The target is HigA family addiction module antidote protein, from Verrucomicrobiota bacterium.

Target sequence: MNPTASRIHPGIILRTEFFEPMAITQLAAAKATGIPQSRLSEILAGRRSITPDTAARLGRYFRVDPRNWLNLQVAFDLWKLEQASGRQLNRDVKPLVAA

Starting antibody Fv, heavy-chain variable domain (HC) and light-chain variable domain (LC), each numbered sequentially: VH: EVQLVQSGAEVKKPGESLRISCKGSGYSFTDYLIEWVRQMPGKGLEWMGDIFPEEGLINYSPSFQGHVTISADKSISTAYLQWSSLKASDTAMYYCARSEELTNIGFDYWGQGTLVTVSS VL: DIVMTQTPLSLPVTPGEPASISCKSSQSDLNLDYFHYGRTWYLQKPGQSPQLLIYWGSRRFSGVPDRFSGSGSGTDFTLKISRVEAEDVGVYYCQNAMFDPLTFGQGTKLEIK

Predicted starting complex, target first:
């Protein structure tokens, strides 16, 4: 079981907590951040990961610690990994036994 | 128009096997997870696990890992919950529900439930 | 595992009056202000399957009357019914919908007194 895994993609949070309430268009954000509009669109739809570079650009634009986005992305990636490979990982890797 | 239709009620004896089904219609079945929830008589809701049929990804609650098998046949838009050897403590109502992978808006549509009774 | 604790467990209400149900969750390891995205409310009417009421802490699902509202932050979340109607009878569950294993509160049975 993965206690740090989270089912929510950070792009959904970006869309609903930042873009929508502030009425910011993807075009305006793309121009201001230098993130390609197509990449931003995919992130906001939950289809693309937030990289450190993207997190840093969005962090400057919205004045938010970029680690918030990266932590959410890691939690989502771990959730996806558990669904895809969790049983195999449990078979392949056993916890270290303390001496 | 979204519907989840579950198989009918079952009366079984301890040690018997059972597979119950949940058929989705009115939506793109492979685009959503199917979640399984147990409700023991007079009790609350317990998450059992889920499957994402498009990728065949399965996740189990630790309380149910090794006790049930979740599967799906996407060619007929159907998910399954299966026991190899039923116990009296498996007597409960079992629901399937749909959830969206990326948006996490919760379990938006539920099946009607399948009552499983296990008694000697 | 995240434990969801509901209060009260039993809620008798006079029709037309407001009702409020509290749900408190244990914390996760994530250092984030967005835990409400994992907060979901369901109603199970007598003899029926559960139905989704509120998601993302405060958004009403399609077809849910506007007398239902969700709010809260951090670990403390609340479902409010501004004016209870007879059709609102049943058991209300909050849910951790974000962190596996997904968990439900114990349920709050709302009854007309």
């Amino acid at each position: 079981m993965n206690p740090t895994a989270s089912r929510i993609h950070p792009g959904i949070i970006l869309r609903t907590e930042f873009f929508e309430p502030m009425a910011i268009t993807q075009l305006a954000a793309a121009k201001a951040t230098g993130i390609p509009q197509s990449r931003l669109s995919e992130i906001l739809a939950g289809r693309r990961s937030i990289t450190p570079d993207t997190a840093a650009r969005l962090g400057r634009y919205f004045r938010v610690d970029p680690r918030n986005w990266l932590n959410l992305q890691v939690a989502f990636d771990l959730w996806k990994l558990e669904q895809a490979s969790g049983r195999q990982l449990n078979r392949d890797v056993k916890p270290l036994v303390a001496a | 128009e979204v519907q989840l239709v579950q198989s009918g009620a079952e009366v079984k004896k301890p040690g018997e096997s059972l597979r119950i089904s949940c058929k989705g219609s009115g939506y793109s079945f492979t685009d959503y997870l199917i979640e399984w929830v147990r409700q023991m008589p007079g009790k609350g809701l317990e998450w059992m696990g889920d499957i994402f049929p498009e990728e065949g990804l399965i996740n189990y609650s630790p309380s149910f890992q090794g006790h049930v098998t979740i599967s799906a046949d996407k060619s007929i838009s159907t998910a399954y919950l299966q026991w190899s050897s039923l116990k009296a403590s498996d007597t409960a109502m079992y629901y399937c529900a749909r959830s969206e992978e990326l948006t996490n808006i919760g379990f938006d549509y539920w099946g009607q439930g399948t009552l499983v009774t296990v008694s000697s | 595992d995240i434990v969801m604790t509901q209060t009260p467990l039993s809620l008798p209400v006079t029709p037309g009056e407001p009702a409020s149900i509290s749900c408190k969750s244990s914390q996760s390891d994530l250092n984030l202000d967005y835990f409400h995205y994992g907060r979901t409310w369901y109603l199970q009417k007598p003899g029926q399957s559960p139905q989704l009421l509120i998601y993302w802490g405060s958004r009403r699902f399609s077809g849910v009357p506007d007398r239902f509202s969700g709010s809260g932050s951090g670990t403390d979340f609340t479902l409010k019914i501004s004016r209870v109607e007879a059709e609102d009878v049943g058991v209300y569950y909050c849910q951790n919908a974000m962190f596996d294993p997904l968990t439900f509160g114990q349920g709050t049975k709302l009854e007309i007194k």

Every structure and every binding outcome described here is computed, not measured.

Round 1 pairs two mutations in the first light-chain loop, CDR-L1: LC Tyr34Asn and LC Tyr37Phe. It seems that the LC Tyr34Asn + Tyr37Phe variant is predicted to bind the target less strongly than the starting design, so the start remains the working design. Originally, LC Tyr34 packs on the target's Ile13, Glu17 and Leu72, while LC Tyr37 packs on Ile8, Ile13 and Glu17 and hydrogen-bonds to Thr16 and Glu17. The model gives no trustworthy placement for the replacements. Asparagine lacks tyrosine's ring and phenylalanine lacks its hydroxyl, so either loss may contribute.

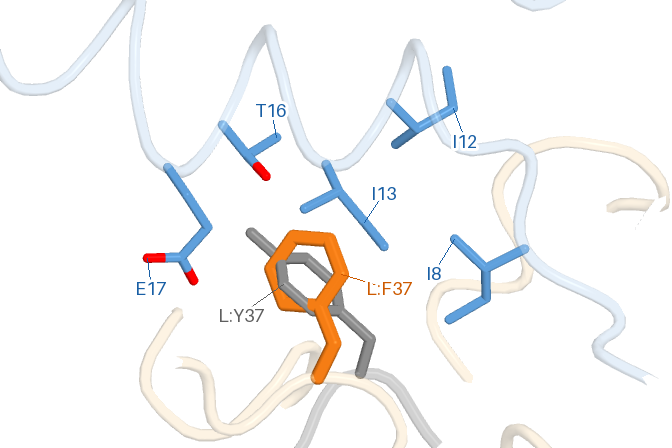
LC Tyr37Phe, with the old side chain in gray, the new one in orange and the target's Ile8, Ile12, Ile13, Thr16 and Glu17 in blue. In every panel, a dashed line is a polar contact in that particular model; the description keeps to bonds found in a majority of the models.

Round 2 tries a single mutation in CDR-H2, HC Leu57Asp. Predicted binding for HC Leu57Asp against the target: likely equal to that of the working design, which stays unchanged. Leucine packs on the target's Gln83 and Ala84, and aspartate packs on the same pair. A greasy side chain and a charged one seem equally acceptable here, perhaps because polar Gln83 makes no strong demand for a hydrophobic partner.

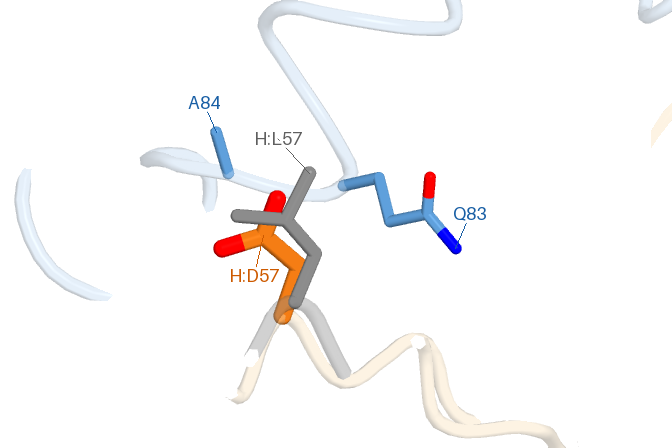
HC Leu57Asp beside the target's Gln83 and Ala84.

Round 3 moves to CDR-H3 with HC Leu102Gly. If HC Leu102Gly is introduced, the predicted verdict for binding is improvement, and the mutation is carried forward. Leucine packs on the target's Gly46 and Phe76. Glycine gives up that packing, but its backbone hydrogen-bonds to the backbone of the target's His9, and nearby HC Asn104 now also packs on Arg7. The likely reason is size: without a bulky side chain, the loop may settle better against the target.

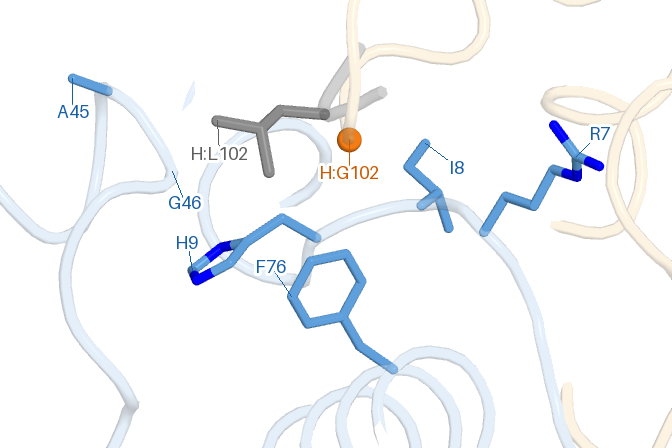
HC Leu102Gly with the target's Arg7, Ile8, His9, Ala45, Gly46 and Phe76.

Round 4 returns to CDR-H2 with HC Asn59Lys. Our model suggests that HC Asn59Lys does not affect recognition of the target, and the working design keeps its asparagine. Both side chains pack on the target's Gln83, and with lysine present HC Asp50 gains a hydrogen bond to that same glutamine. Gln83 is neutral, so lysine's positive charge probably finds little to reward it.

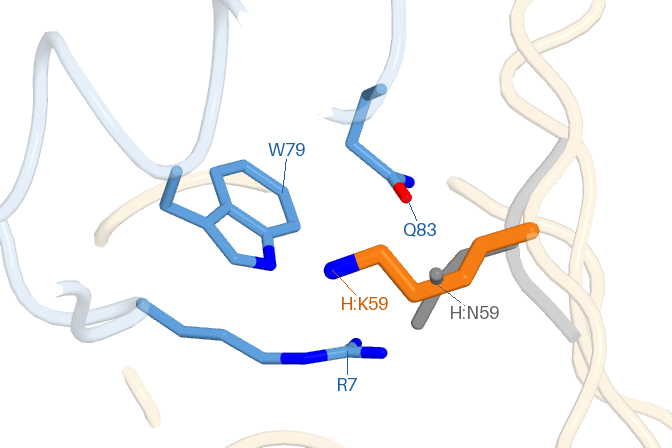
HC Asn59Lys with the target's Arg7, Trp79 and Gln83.

Round 5 combines four mutations: HC Leu57Asp again, plus LC Leu30Pro, LC Asn31Phe and LC Asp33Asn in CDR-L1. It seems that this four-mutation variant is predicted to bind the target more strongly than the working design, and all four are carried forward. HC Asp57 still packs on Gln83 and Ala84. LC Pro30 makes only slight contact with the target's Thr4, and LC position 33 has no steady contact before or after. The clearest change is at LC position 31: asparagine only grazes Asn68 and Asn71, whereas phenylalanine packs on Ser6, Leu72 and Ala75. A hydrophobic ring plausibly suits that patch, though the round does not isolate its effect.

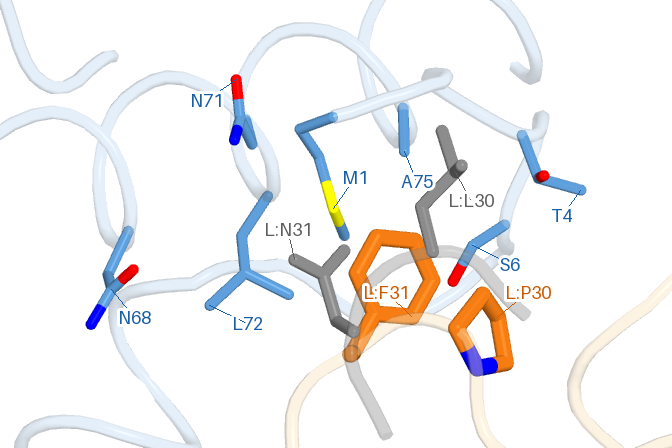
LC Asn31Phe and LC Leu30Pro with the target's Met1, Thr4, Ser6, Asn68, Asn71, Leu72 and Ala75.

Round 6 changes CDR-H1 with HC Glu35Trp. Predicted binding for HC Glu35Trp against the target: likely worse than that of the working design, so glutamate stays. HC Glu35 forms a salt bridge with the target's Arg7. Tryptophan makes only marginal contact with that arginine. It is large but uncharged, so it cannot replace the ionic attraction, which probably explains the drop.

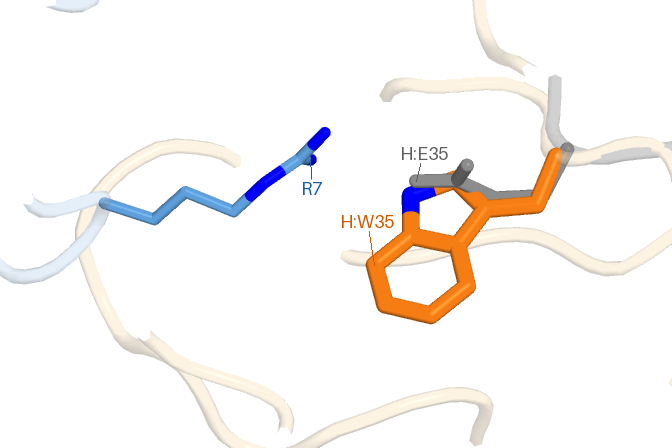
HC Glu35Trp beside the target's Arg7.

Round 7 tests CDR-L3 with LC Leu102Glu. If LC Leu102Glu is introduced, the predicted verdict for binding is impairment, and leucine is kept. Leucine packs on the target's Arg7; glutamate does too, and adds a salt bridge. Elsewhere, the backbone of HC Ile58 gains a hydrogen bond to the backbone of Gln83. On paper this looks like a gain, so the contacts do not explain the result. Arg7 already has acidic partners on the antibody, so one more may simply add little.

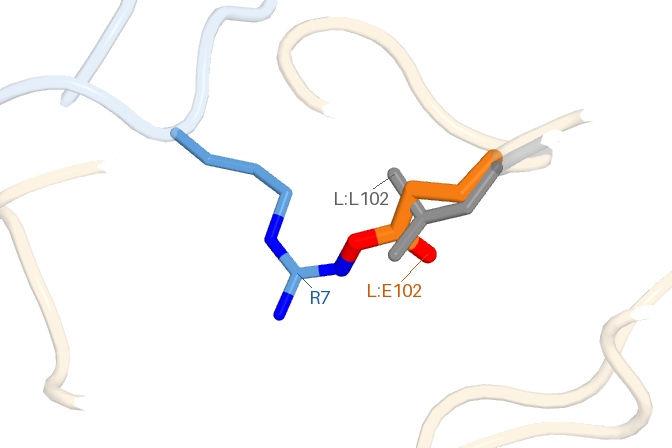
LC Leu102Glu beside the target's Arg7.

Round 8 pairs HC Asp50Leu in CDR-H2 with HC Glu100Lys in CDR-H3. Our model suggests that HC Asp50Leu + Glu100Lys enhances recognition of the target, and both mutations join the working design. HC Asp50 has a salt bridge with the target's Arg7 and a hydrogen bond to Gln83; leucine keeps only light contact with Arg7, Trp79 and Gln83. HC position 100 touches nothing steadily in either form. Nearby, HC Phe52 begins to pack on Trp79, Lys80 and Gln83. The lost salt bridge may be affordable because HC Glu35 and LC Asp100 still pair with Arg7, but the two mutations' effects cannot be separated.

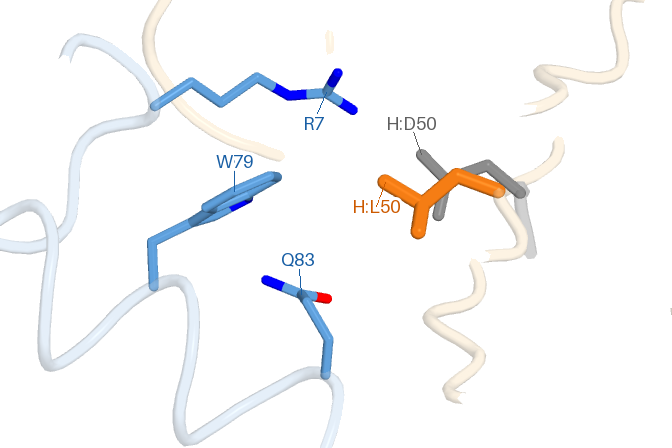
HC Asp50Leu with the target's Arg7, Trp79 and Gln83.

Round 9 joins HC Phe52Asp in CDR-H2 to LC Phe35Gln in CDR-L1. It seems that the HC Phe52Asp + LC Phe35Gln variant is predicted to bind the target more strongly than the working design, and both mutations are carried forward. HC Phe52 packs on the target's Trp79, Lys80 and Gln83, while aspartate only brushes Lys80. LC position 35 has no steady contact either way. Contact is lost overall, so the contacts explain little; a negative charge near positively charged Lys80 may help.

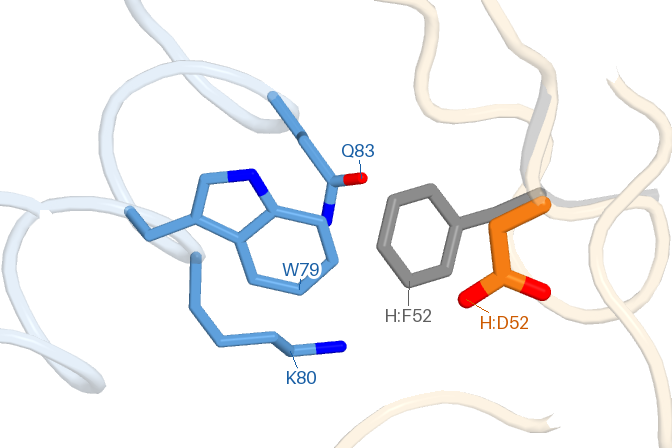
HC Phe52Asp with the target's Trp79, Lys80 and Gln83.

Round 10 combines HC Asn104Asp in CDR-H3 with LC Tyr34Asn, seen earlier in other company. Predicted binding for HC Asn104Asp + LC Tyr34Asn against the target: likely far worse than that of the working design, so neither is kept. HC Asn104 packs on the target's Arg7 and Ile8; aspartate keeps only Ile8. LC Tyr34 packs on Ile13, Glu17 and Leu72, but asparagine just skims Glu17. LC Phe31 also loses Ala75, LC His36 its hydrogen bond to Glu17, and LC Phe99 its packing on Ala5. New contacts from HC Thr103 to Ile12 and from the LC Asp100 backbone to that of Ala5 do not compensate. Loss of the tyrosine ring is a plausible contributor.

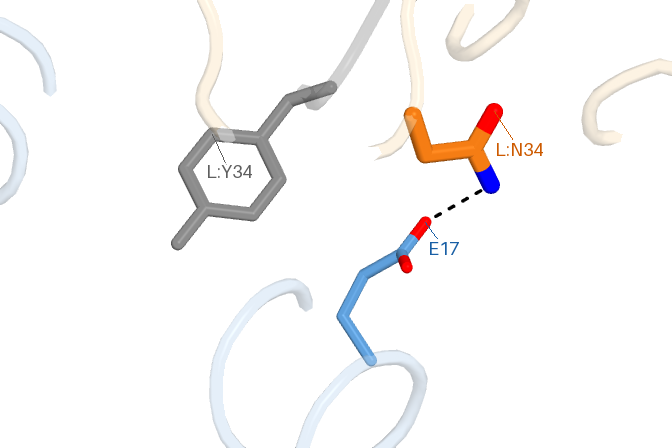
LC Tyr34Asn near the target's Glu17, with the old binder laid onto the new pose.

Round 11 pairs HC Leu33Arg in CDR-H1 with HC Ile58Tyr in CDR-H2. If HC Leu33Arg + Ile58Tyr is introduced, the predicted verdict for binding is no change, and the working design stands. Leucine and arginine both pack on the target's Trp79, but arginine sits near like-charged Lys80. HC Ile58 only lightly meets Gln83 and Arg87; tyrosine packs on Arg87 and hydrogen-bonds to it. HC Asn59 loses its packing on Gln83. The new tyrosine contacts may offset the charge repulsion.

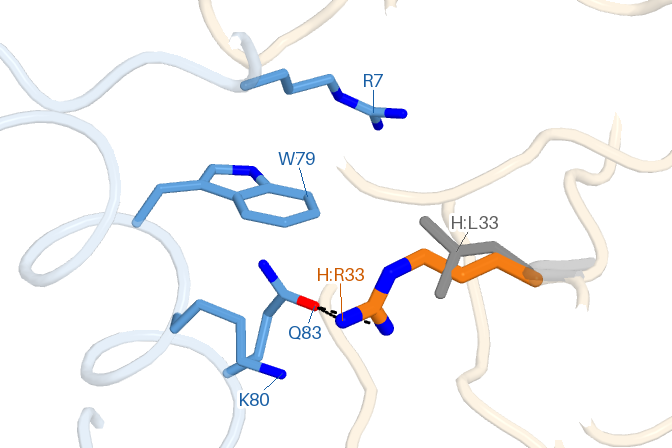
HC Leu33Arg with the target's Arg7, Trp79, Lys80 and Gln83.

Round 12 joins HC Gly102Ser in CDR-H3 to LC Asp100Ser in CDR-L3. Our model suggests that HC Gly102Ser + LC Asp100Ser hinders recognition of the target, so both are dropped. HC Ser102 preserves the backbone hydrogen bond with His9 and packs on Phe76, although HC Glu101 loses its own packing there. LC Asp100 has a salt bridge with the target's Arg7 and a hydrogen bond to Trp79; serine has neither, only faint contact with Asn2 and Ala5. Serine carries no charge to hold Arg7, a likely but unisolated cause.

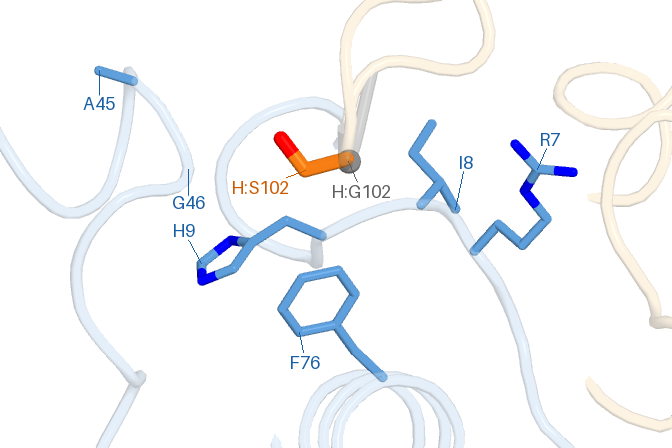
HC Gly102Ser with the target's Arg7, Ile8, His9, Ala45, Gly46 and Phe76.

Round 13 pairs HC Ile58Leu with HC Gly102Leu, the latter restoring the original residue. It seems that the HC Ile58Leu + Gly102Leu variant is predicted to bind the target less strongly than the working design, which is retained. HC Leu58 gains a backbone hydrogen bond with Gln83. HC Leu102 packs on the target's Gly46 but loses the backbone bond to His9. HC Asn59, Glu101 and Asn104 lose packing on Gln83, Phe76 and Arg7, while LC Phe31 gains Asn71 and LC Tyr37 gains Ile12. Bulk at HC position 102 again seems unhelpful, though the pairing leaves doubt.

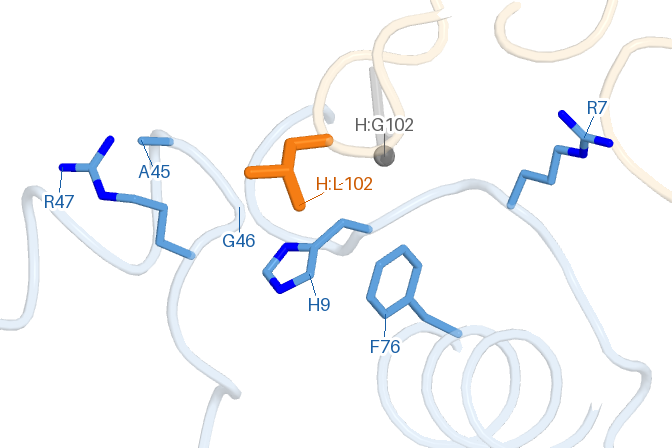
HC Gly102Leu with the target's Arg7, His9, Ala45, Gly46, Arg47 and Phe76.

Round 14 makes one CDR-L1 mutation, LC Asp29Ser. Predicted binding for LC Asp29Ser against the target: likely equal to that of the working design, which remains as it is. Neither residue has steady contact with the target, though LC Phe31 gains packing on Asn71. Removing a charge this far from the target probably costs little.

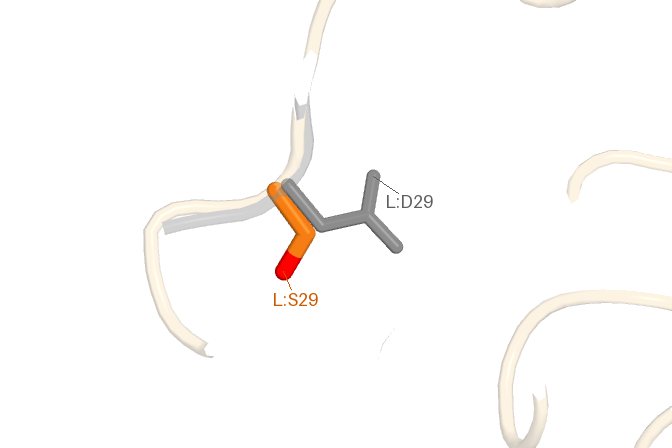
LC Asp29Ser, with no target residue close enough to be drawn.

Round 15 changes the neighboring residue, LC Ser28Asn. If LC Ser28Asn is introduced, the predicted verdict for binding is no change, and serine stays. Again, neither side chain reaches the target steadily, and LC Phe31 picks up Asn71. Swapping one small polar residue for another outside the contact area plausibly matters little.

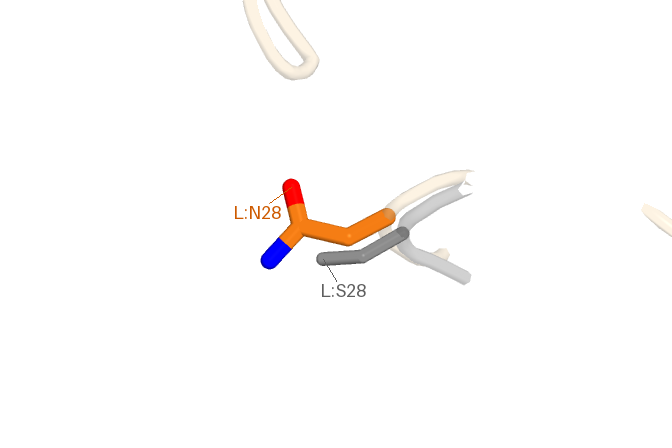
LC Ser28Asn, with no target residue close enough to be drawn.

Round 16 combines HC Gly102Asn with LC Tyr34Trp. Our model suggests that HC Gly102Asn + LC Tyr34Trp hinders recognition of the target, and neither is adopted. The asparagine side chain hydrogen-bonds to the backbone of the target's Ala45 and Gly46 and packs on Gly46, but the backbone bond to His9 disappears. HC Glu101 loses Phe76 and HC Asn104 loses Arg7. LC Trp34 keeps tyrosine's contacts with Ile13, Glu17 and Leu72 and adds Asn68 and Trp69. More contact does not bring better predicted binding; the larger side chains may fit less well.

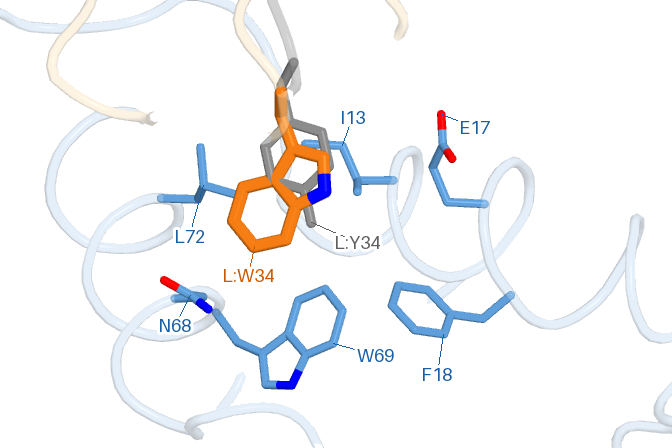
LC Tyr34Trp with the target's Ile13, Glu17, Phe18, Asn68, Trp69 and Leu72.

The best design overall is the one formed in round 9, predicted to bind far more strongly than the start.

Best design, HC and LC: VH: EVQLVQSGAEVKKPGESLRISCKGSGYSFTDYLIEWVRQMPGKGLEWMGLIDPEEGDINYSPSFQGHVTISADKSISTAYLQWSSLKASDTAMYYCARSKEGTNIGFDYWGQGTLVTVSS VL: DIVMTQTPLSLPVTPGEPASISCKSSQSDPFLNYQHYGRTWYLQKPGQSPQLLIYWGSRRFSGVPDRFSGSGSGTDFTLKISRVEAEDVGVYYCQNAMFDPLTFGQGTKLEIK

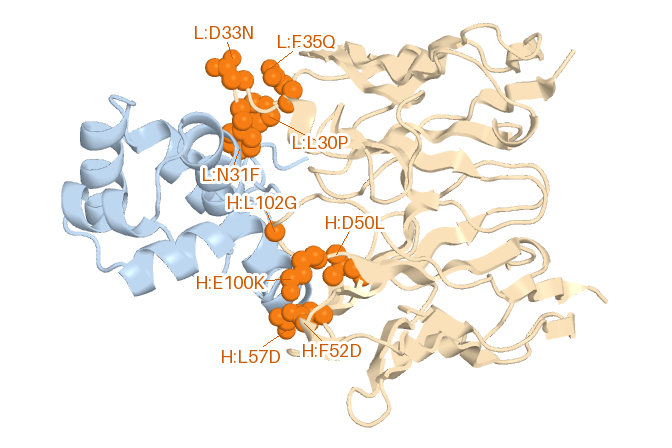
The whole complex, with the target in pale blue, the binder in pale orange and the side chains that differ from the start as orange spheres.

What does this target want from a binder? The predictions favor acidic side chains facing Arg7: HC Glu35, whose replacement by tryptophan alone is unfavorable, and probably LC Asp100, tested only in a pair. More acid is not automatically better, since LC Leu102 is preferred to glutamate, and HC Asp50 can give way to leucine, at least alongside HC Glu100Lys.

Around Ile13, Glu17 and Leu72, the predictions favor tyrosine at LC position 34. Asparagine and tryptophan both appear in variants that fare worse, though always with a partner mutation. LC Tyr37 offers both a ring and a hydroxyl, and LC Phe31 suits the neighboring hydrophobic patch, again without isolated proof.

At HC position 102, glycine is favored over leucine, the one direct comparison; serine and asparagine also fare worse, but in pairs. HC position 57 tolerates leucine or aspartate, and HC position 59 asparagine or lysine. Aspartate at HC position 52 appears in an improved pair, so filling that spot with a large ring does not seem essential. The predictions advise against bulk at HC position 102 and against removing the acid at HC position 35, and they show that a longer list of contacts does not guarantee a better predicted outcome.